# A nanobody against the PpiC domain of SurA, swap by swap

The target is the PpiC domain of SurA from Pseudoalteromonas translucida. SurA is a periplasmic chaperone for outer membrane proteins. The binding site consists mostly of loops, with some strand and helix, and mixes aromatic and charged side chains.

Target sequence: TTETRSRHILIKPSIILSEEKARSMLAGFVKDLRADKADFAKLAKEYSEDPGSALKGGEYDWADPTSYVPAFRDTLLSLKQNEISEPFRSQFGWHIVQLLD

Starting binder, a 125-residue nanobody: QVQLVESGGGLVQAGGSLRLSCAASGFTSIIRITAWFRRAPGKEREFVAAIEFILGPLYYADSVKGRFTISRDHAKNTVSLQMNSLRPEDTAVYYCAAALLNSPRVRREESYDYWGQGTRVTVSA

In silico complex, binder last:
């Protein structure tokens, strides 16, 4: 019954951005974020292609994590607090997600 | 623009059920989240439930968890609220609301850009 708060960055492959390039961009963000050399909210505002959350730093309000789409749900449930995921694929494109409180 | 029309309100006895529908028309592809709010006589409008269209999370007010279910029919551009085990305190005008952007404050009415005119639900003792 525990709700989670989270934030994510979505990059969508396209005719000008390959699957591999989308994944590698996110991997680079993860490296920088884990080294405290980047700001998640700023990266989301600049790069995230989820228009619903990008301008708000990628944030999703407190929700039951089991109600998310499967790839996002499974990734989020595997994280420790404040942990940032490796890049993962959903039907919408490539993501990284950070579990907040 | 987007237009929202609620339907399904009415009079029901306590313990009964109703199903509300919110039909969206216009530029519906830009909607990211749809919610239900309600206003009881003499009270401020309060959050009931929401469904987010991209990653799929469902949101419920504590007072309705386990009794109400929000769902979406993408093909018909409708969002429904199935209300079971109704109580007199559920009596209110129910409003459908939609937003173009997700929000870290899904439960706040200020997060929503479009509103329907409401449908009345009366639950008699």
């Amino acid at each position: 019954t525990t709700e989670t708060r989270s934030r994510h960055i979505l990059i969508k492959p396209s005719i000008i951005l390959s699957e591999e390039k989308a994944r590698s961009m996110l991997a680079g963000f993860v490296k920088d974020l884990r080294a405290d050399k980047a700001d998640f909210a700023k990266l989301a505002k600049e790069y995230s292609e989820d228009p619903g959350s990008a301008l708000k730093g990628g944030e999703y309000d407190w929700a039951d994590p089991t109600s998310y789409v499967p790839a996002f749900r499974d990734t989020l449930l595997s994280l420790k607090q404040n942990e940032i995921s490796e890049p993962f694929r959903s039907q919408f494109g490539w993501h990284i997600v950070q579990l907040l409180d | 623009q987007v237009q929202l029309v609620e339907s399904g309100g009415g009079l029901v006895q306590a313990g009964g059920s109703l199903r509300l529908s919110c039909a969206a028309s216009g530029f519906t592809s830009i909607i990211r989240i749809t919610a239900w709010f309600r206003r009881a006589p003499g009270k401020e409008r309060e959050f009931v439930a929401a469904i987010e269209f991209i990653l799929g999370p469902l949101y419920y007010a504590d007072s309705v968890k386990g009794r109400f279910t929000i769902s979406r029919d993408h093909a018909k551009n409708t969002v429904s609220l199935q209300m079971n085990s109704l109580r007199p305190e559920d009596t209110a005008v129910y409003y459908c609301a939609a937003a173009l952007l997700n929000s870290p404050r899904v439960r706040r009415e200020e997060s929503y850009d479009y509103w329907g005119q409401g449908t009345r639900v009366t639950v008699s003792a």

All structures and binding effects described here are computational predictions, with no laboratory measurements behind them. Numbering runs sequentially along each chain rather than following an antibody scheme.

The starting binder meets the target mainly through two loops, CDR2 and CDR3. Each design makes one swap in the baseline, meaning the best design so far, and is compared with it.

## The target's G52 loop and the stretch around D61

Given N102Y in CDR3, the model expects essentially unaltered binding. The binder's N102 rests against target G52 and Y60 and shares a backbone hydrogen bond with G52. Tyrosine loses that bond but still touches both residues, adding contact with target S53 and a hydrogen bond to the backbone of D61. Elsewhere, binder R32 gains a salt bridge to target D50 and a hydrogen bond to Y60. The extra contacts bring no net benefit, and the baseline stays.

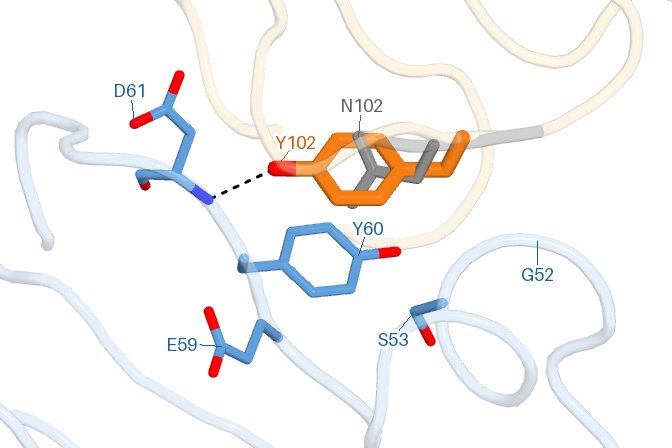
N102Y beside target G52, S53, Y60 and D61, with the old side chain in gray, the new one in orange and target residues in blue. Here and below, any dashes link polar atoms that lie close in one sampled model; the text follows the consensus of the predictions, so the two can differ.

The next design carries R107K, also in CDR3, and its predicted affinity falls sharply. The binder's R107 forms salt bridges with target E3 and D61 and a hydrogen bond to the backbone of W62. The lysine design cannot be placed reliably, so its contacts are unknown. Charge alone seems insufficient: arginine's broad guanidinium group can serve several partners at once, which is harder for lysine's single amine. R107 stays.

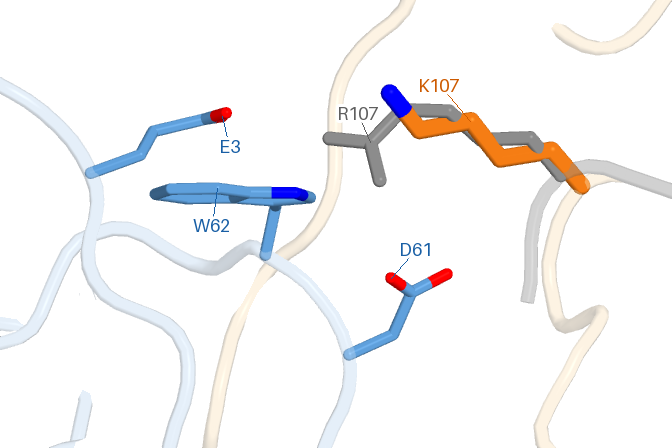
R107K with target E3, D61 and W62.

Modeling suggests that, upon Y59F in CDR2, the binder loses affinity. Its Y59 lies against target D61, W62 and A63, while the phenylalanine design has no dependable placement. Only a hydroxyl is removed, and it makes no modelled hydrogen bond to the target, so the contacts do not explain the loss. The swap is dropped.

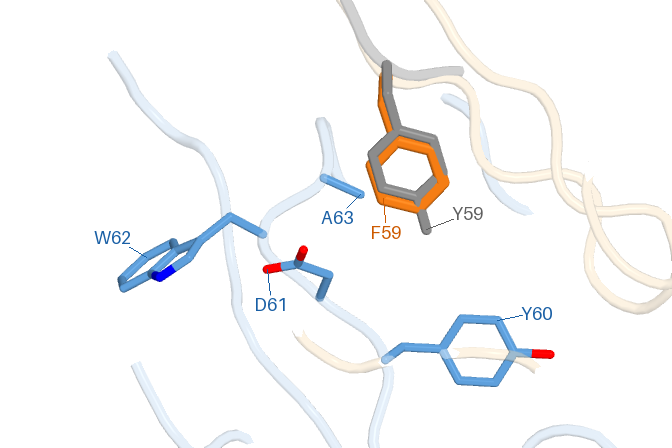
Y59F with target Y60, D61, W62 and A63.

The binder bearing V106E in CDR3 is predicted to stick to the target far worse than the baseline. Its V106 sits against target D61 and hydrogen-bonds to it through the backbone. The new arrangement is uncertain, but glutamate would put a negative charge beside that aspartate, making repulsion a likely cause. Valine is retained.

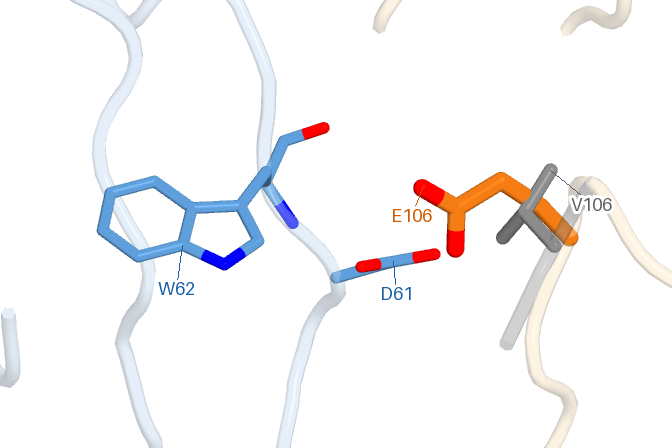
V106E laid onto the baseline's pose, with target D61 and W62.

## The aromatic pocket and target Y60

Following L55V in CDR2, the binder is expected to bind much less tightly. Its L55 nestles among target H8, Y60, Y68 and F72, and its backbone hydrogen-bonds to that of V69. The model finds no convincing fit with valine. Although hydrophobic, valine is shorter and branches nearer the backbone, so it probably cannot fill this pocket. The swap is discarded.

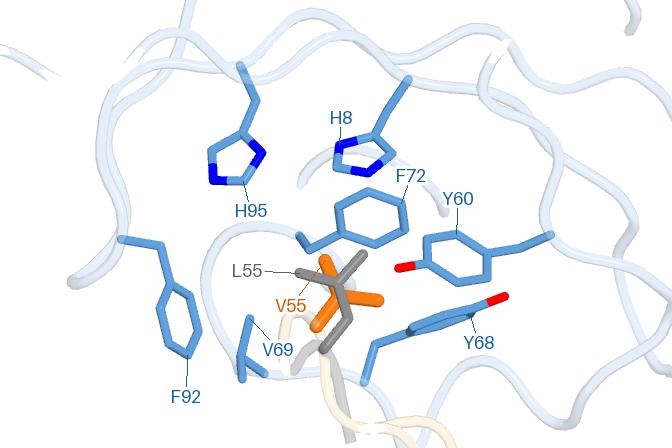
L55V among target H8, Y60, Y68, V69 and F72.

The binder with L55K should, by prediction, bind far less avidly than the baseline. Again no trustworthy complex emerges. Lysine has the length that valine lacks, but burying its charge among the target's rings would likely be costly. Together, the two swaps suggest that the pocket needs both reach and a nonpolar tip, and leucine stays.

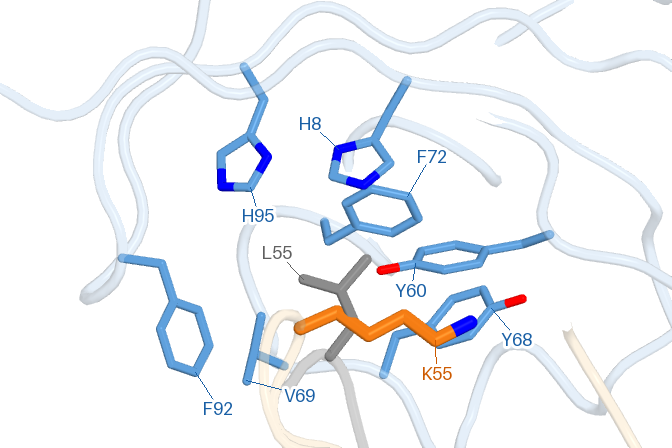
L55K among target H8, Y60, Y68, V69 and F72.

Given N102V in CDR3, the model expects diminished binding. Whether asparagine's contacts with target G52 and Y60 survive is unclear, because the design's position is unresolved. Since the larger tyrosine is tolerated, bulk is an unlikely cause. Valine may instead have too little reach, or its branching may disturb the loop. The baseline is unchanged.

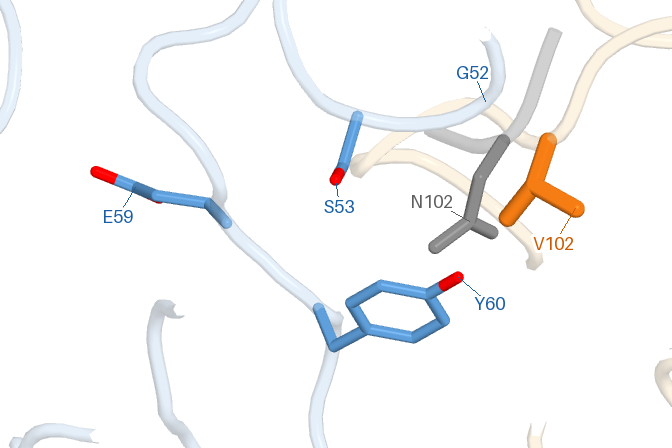
N102V with target G52, S53, E59 and Y60.

The swap E52G modifies CDR2, and computed affinity falls. The binder's E52 both leans on target Y60 and hydrogen-bonds to it. Glycine has no side chain for either job and may also loosen the loop, though there is no reliable structure to check this against. Glutamate remains.

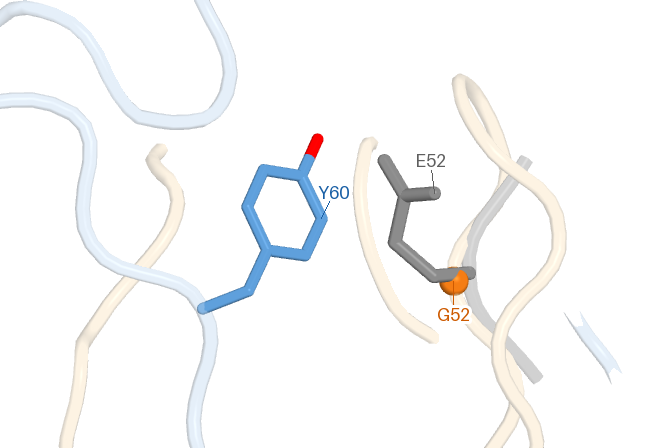
Binder swap E52G beside target Y60.

## The surface around target F92 and G52

Modeling suggests that, upon I54L in CDR2, the binder gains affinity. Its I54 touches only target F92, whereas leucine touches D50 as well. In CDR1, binder R32 also gains a salt bridge to target D50 and a hydrogen bond to Y60. Moving the side chain's branch outward may let it fit this surface better. The same R32 contacts appear with N102Y without benefit, so they may not explain the gain alone. The I54L design becomes the baseline.

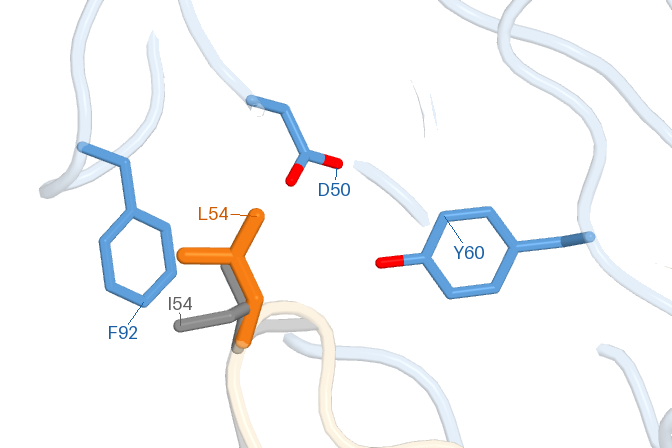
I54L with target D50, Y60 and F92.

The binder bearing N102S is predicted to stick less well than this new baseline. Here its N102 lies against target G52, S53 and Y60 and hydrogen-bonds to the backbone of E59. Serine engages only G52, through packing and a backbone hydrogen bond, and binder L55 loses a contact it has in the baseline with target F92. Reaching target Y60 may be what matters, since asparagine and tyrosine both do, while serine and valine are shorter. N102 is kept.

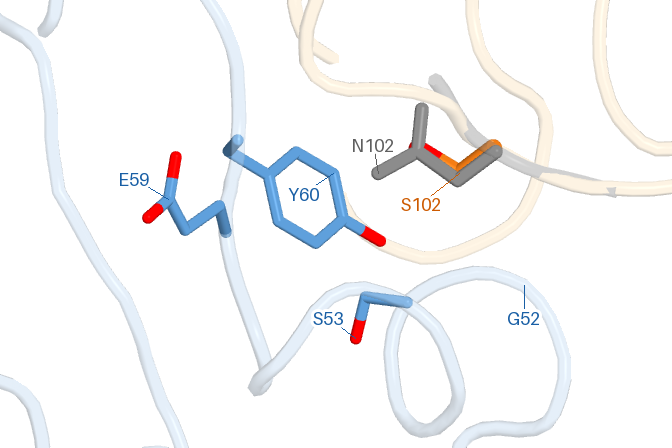
N102S with target G52, S53, E59 and Y60.

Following R32N in CDR1, the binder is expected to bind much less tightly. Arginine's salt bridge to target D50 and hydrogen bond to Y60 give way to a simple contact with G52. The losses spread: binder E52 loses its hydrogen bond to target Y60, binder L55 its contact with F92, and binder L101 its contact with G52. The long, charged arginine seems to help seat the neighboring loops, and it stays.

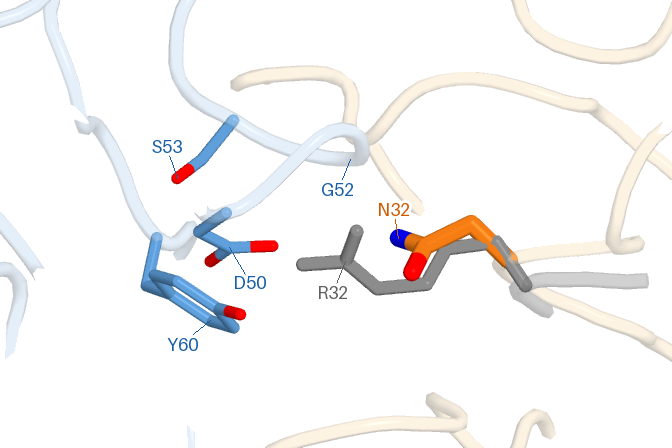
R32N with target D50, G52, S53 and Y60.

The binder with E52R in CDR2 should, according to the model, bind far less avidly than the baseline. Glutamate's hydrogen bond and packing with target Y60 have no clear successor, as the complex is poorly defined. Arginine may crowd that tyrosine and repel binder R32, which also bonds to it. That would fit a heavier penalty than simply removing the side chain with glycine. The swap is set aside.

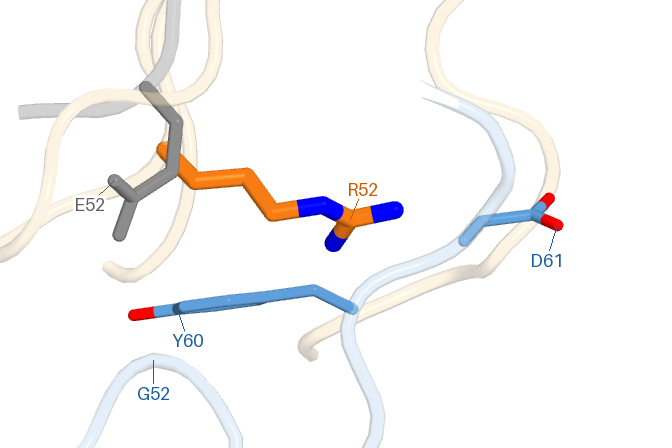
Binder swap E52R with target G52, Y60 and D61.

Given L101G in CDR3, the model expects about the same binding. The binder's L101 rests on target G52, which glycine only grazes, while binder N102 picks up a backbone hydrogen bond to target K56. Either the leucine contributes little or the new bond offsets its loss. With no clear gain, the baseline keeps L101.

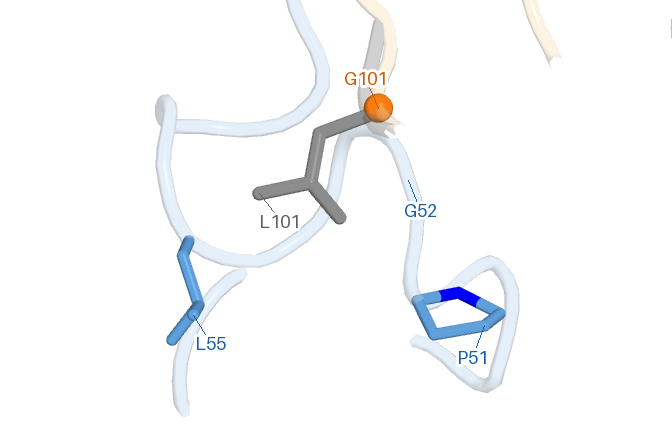
L101G with the target's P51, G52 and L55.

## The region of target D50 and Y60

The next design introduces L54Y in CDR2, and its predicted affinity rises. Tyrosine keeps leucine's contacts with target D50 and F92 and extends to L10 on a target strand. Meanwhile, binder P104 gains contact with target E59, and binder N102 no longer packs against G52. The larger, flat ring plausibly covers more of the nonpolar patch formed by target L10 and F92. This design becomes the baseline.

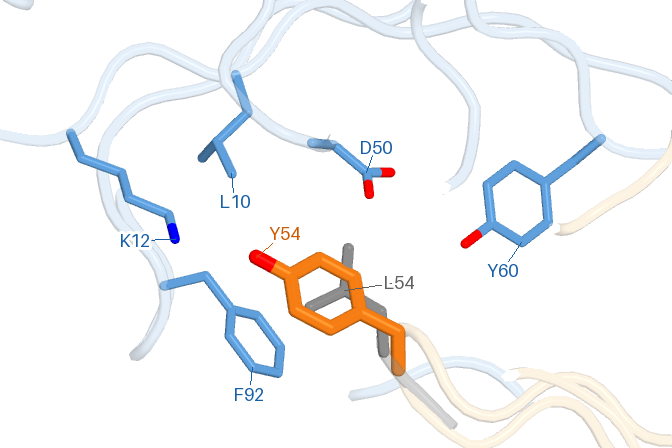
L54Y with target L10, K12, D50, Y60 and F92.

Modeling suggests that, upon E52R in this new baseline, the binder loses a great deal of affinity. Its E52 still touches and hydrogen-bonds to target Y60, and the arginine design again lacks a credible placement. The nearby Y54 apparently cannot compensate for a longer side chain of opposite charge, so E52 stays.

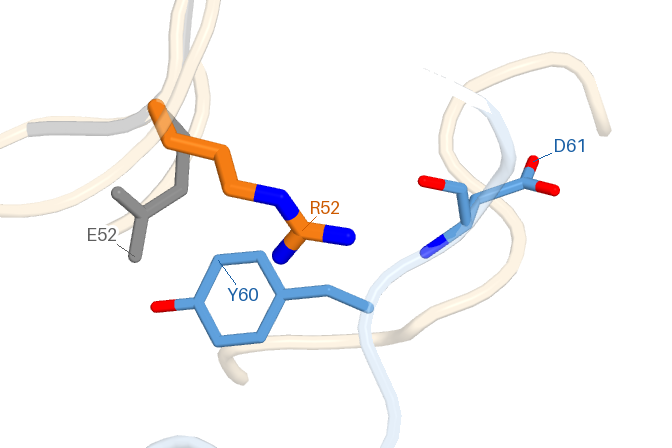
E52R laid onto the baseline's pose, with target Y60 and D61.

The binder bearing R32N alongside Y54 is predicted to stick far worse than the baseline. Its R32 now rests on target G52 in addition to bonding with D50 and Y60. This time the asparagine design cannot be positioned with any certainty. A short, neutral side chain presumably cannot span those partners, and the swap is dropped.

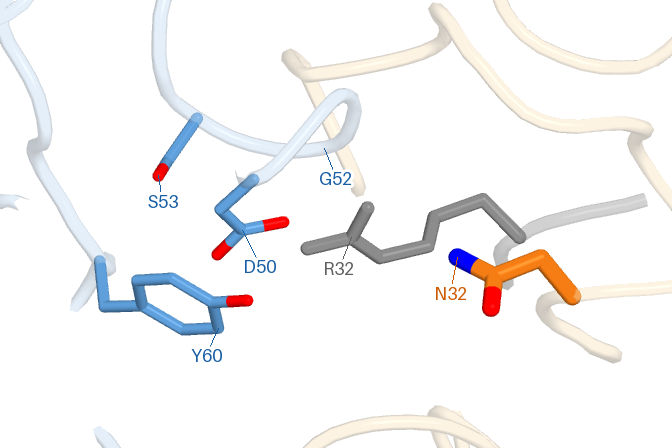
R32N in the Y54 design, with target D50, G52, S53 and Y60.

Following R32Q, the binder is expected to bind much less tightly. Its contacts cannot be read reliably, but the chemistry is informative. Glutamine is longer than asparagine and can donate hydrogen bonds, yet it remains shorter than arginine and cannot form a salt bridge with target D50. The position probably needs arginine's charge, its full reach or both. R32 is retained.

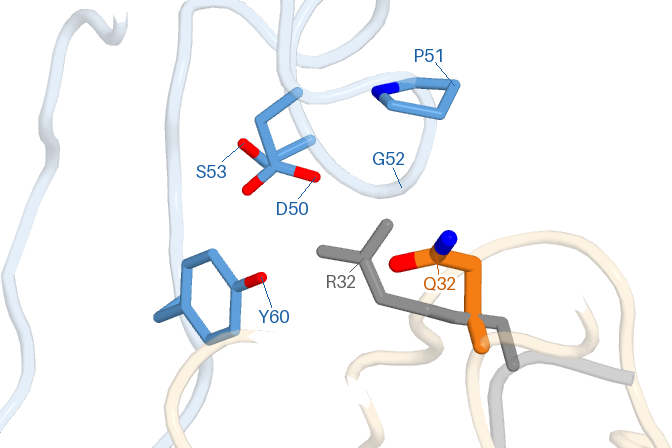
R32Q with target D50, P51, G52, S53 and Y60.

## The whole interface

The best design overall is: QVQLVESGGGLVQAGGSLRLSCAASGFTSIIRITAWFRRAPGKEREFVAAIEFYLGPLYYADSVKGRFTISRDHAKNTVSLQMNSLRPEDTAVYYCAAALLNSPRVRREESYDYWGQGTRVTVSA

It differs from the start only by I54Y, reached by way of leucine. Its predicted binding is far better than the starting binder's, although the modelled interface is only moderately certain.

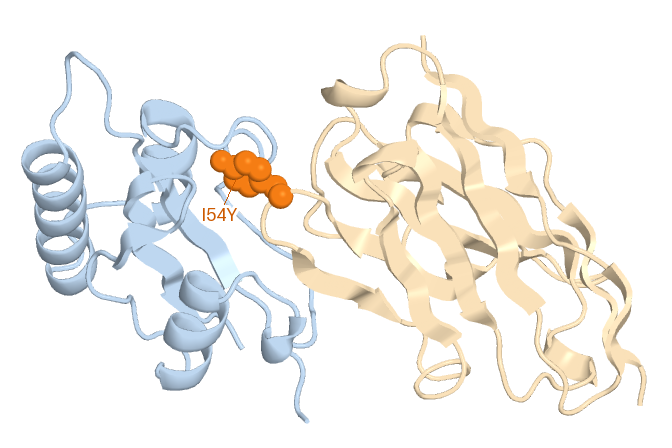
The final complex, with the target in pale blue, the binder in pale orange and the I54Y side chain as orange spheres.

The predictions favor a binder that covers the target's nonpolar surfaces with CDR2. That means leucine at position 55 for the pocket of target H8, Y60, Y68 and F72, and tyrosine at 54 to span target L10, D50 and F92. Tyrosine is also preferred to phenylalanine at 59, for reasons the contacts leave open.

Around this core, the predictions favor arginine at binder position 32 for target D50 and Y60, glutamate at 52 for target Y60, and arginine at 107 for target E3 and D61. Binder position 102 accepts asparagine or tyrosine, both of which reach target Y60, and 101 tolerates losing its side chain.

The swaps to avoid, on these predictions, are a shorter or charged residue at 55, a neutral amide at 32, glycine or arginine at 52, serine or valine at 102, an acid at 106 beside target D61, and even the seemingly conservative lysine at 107.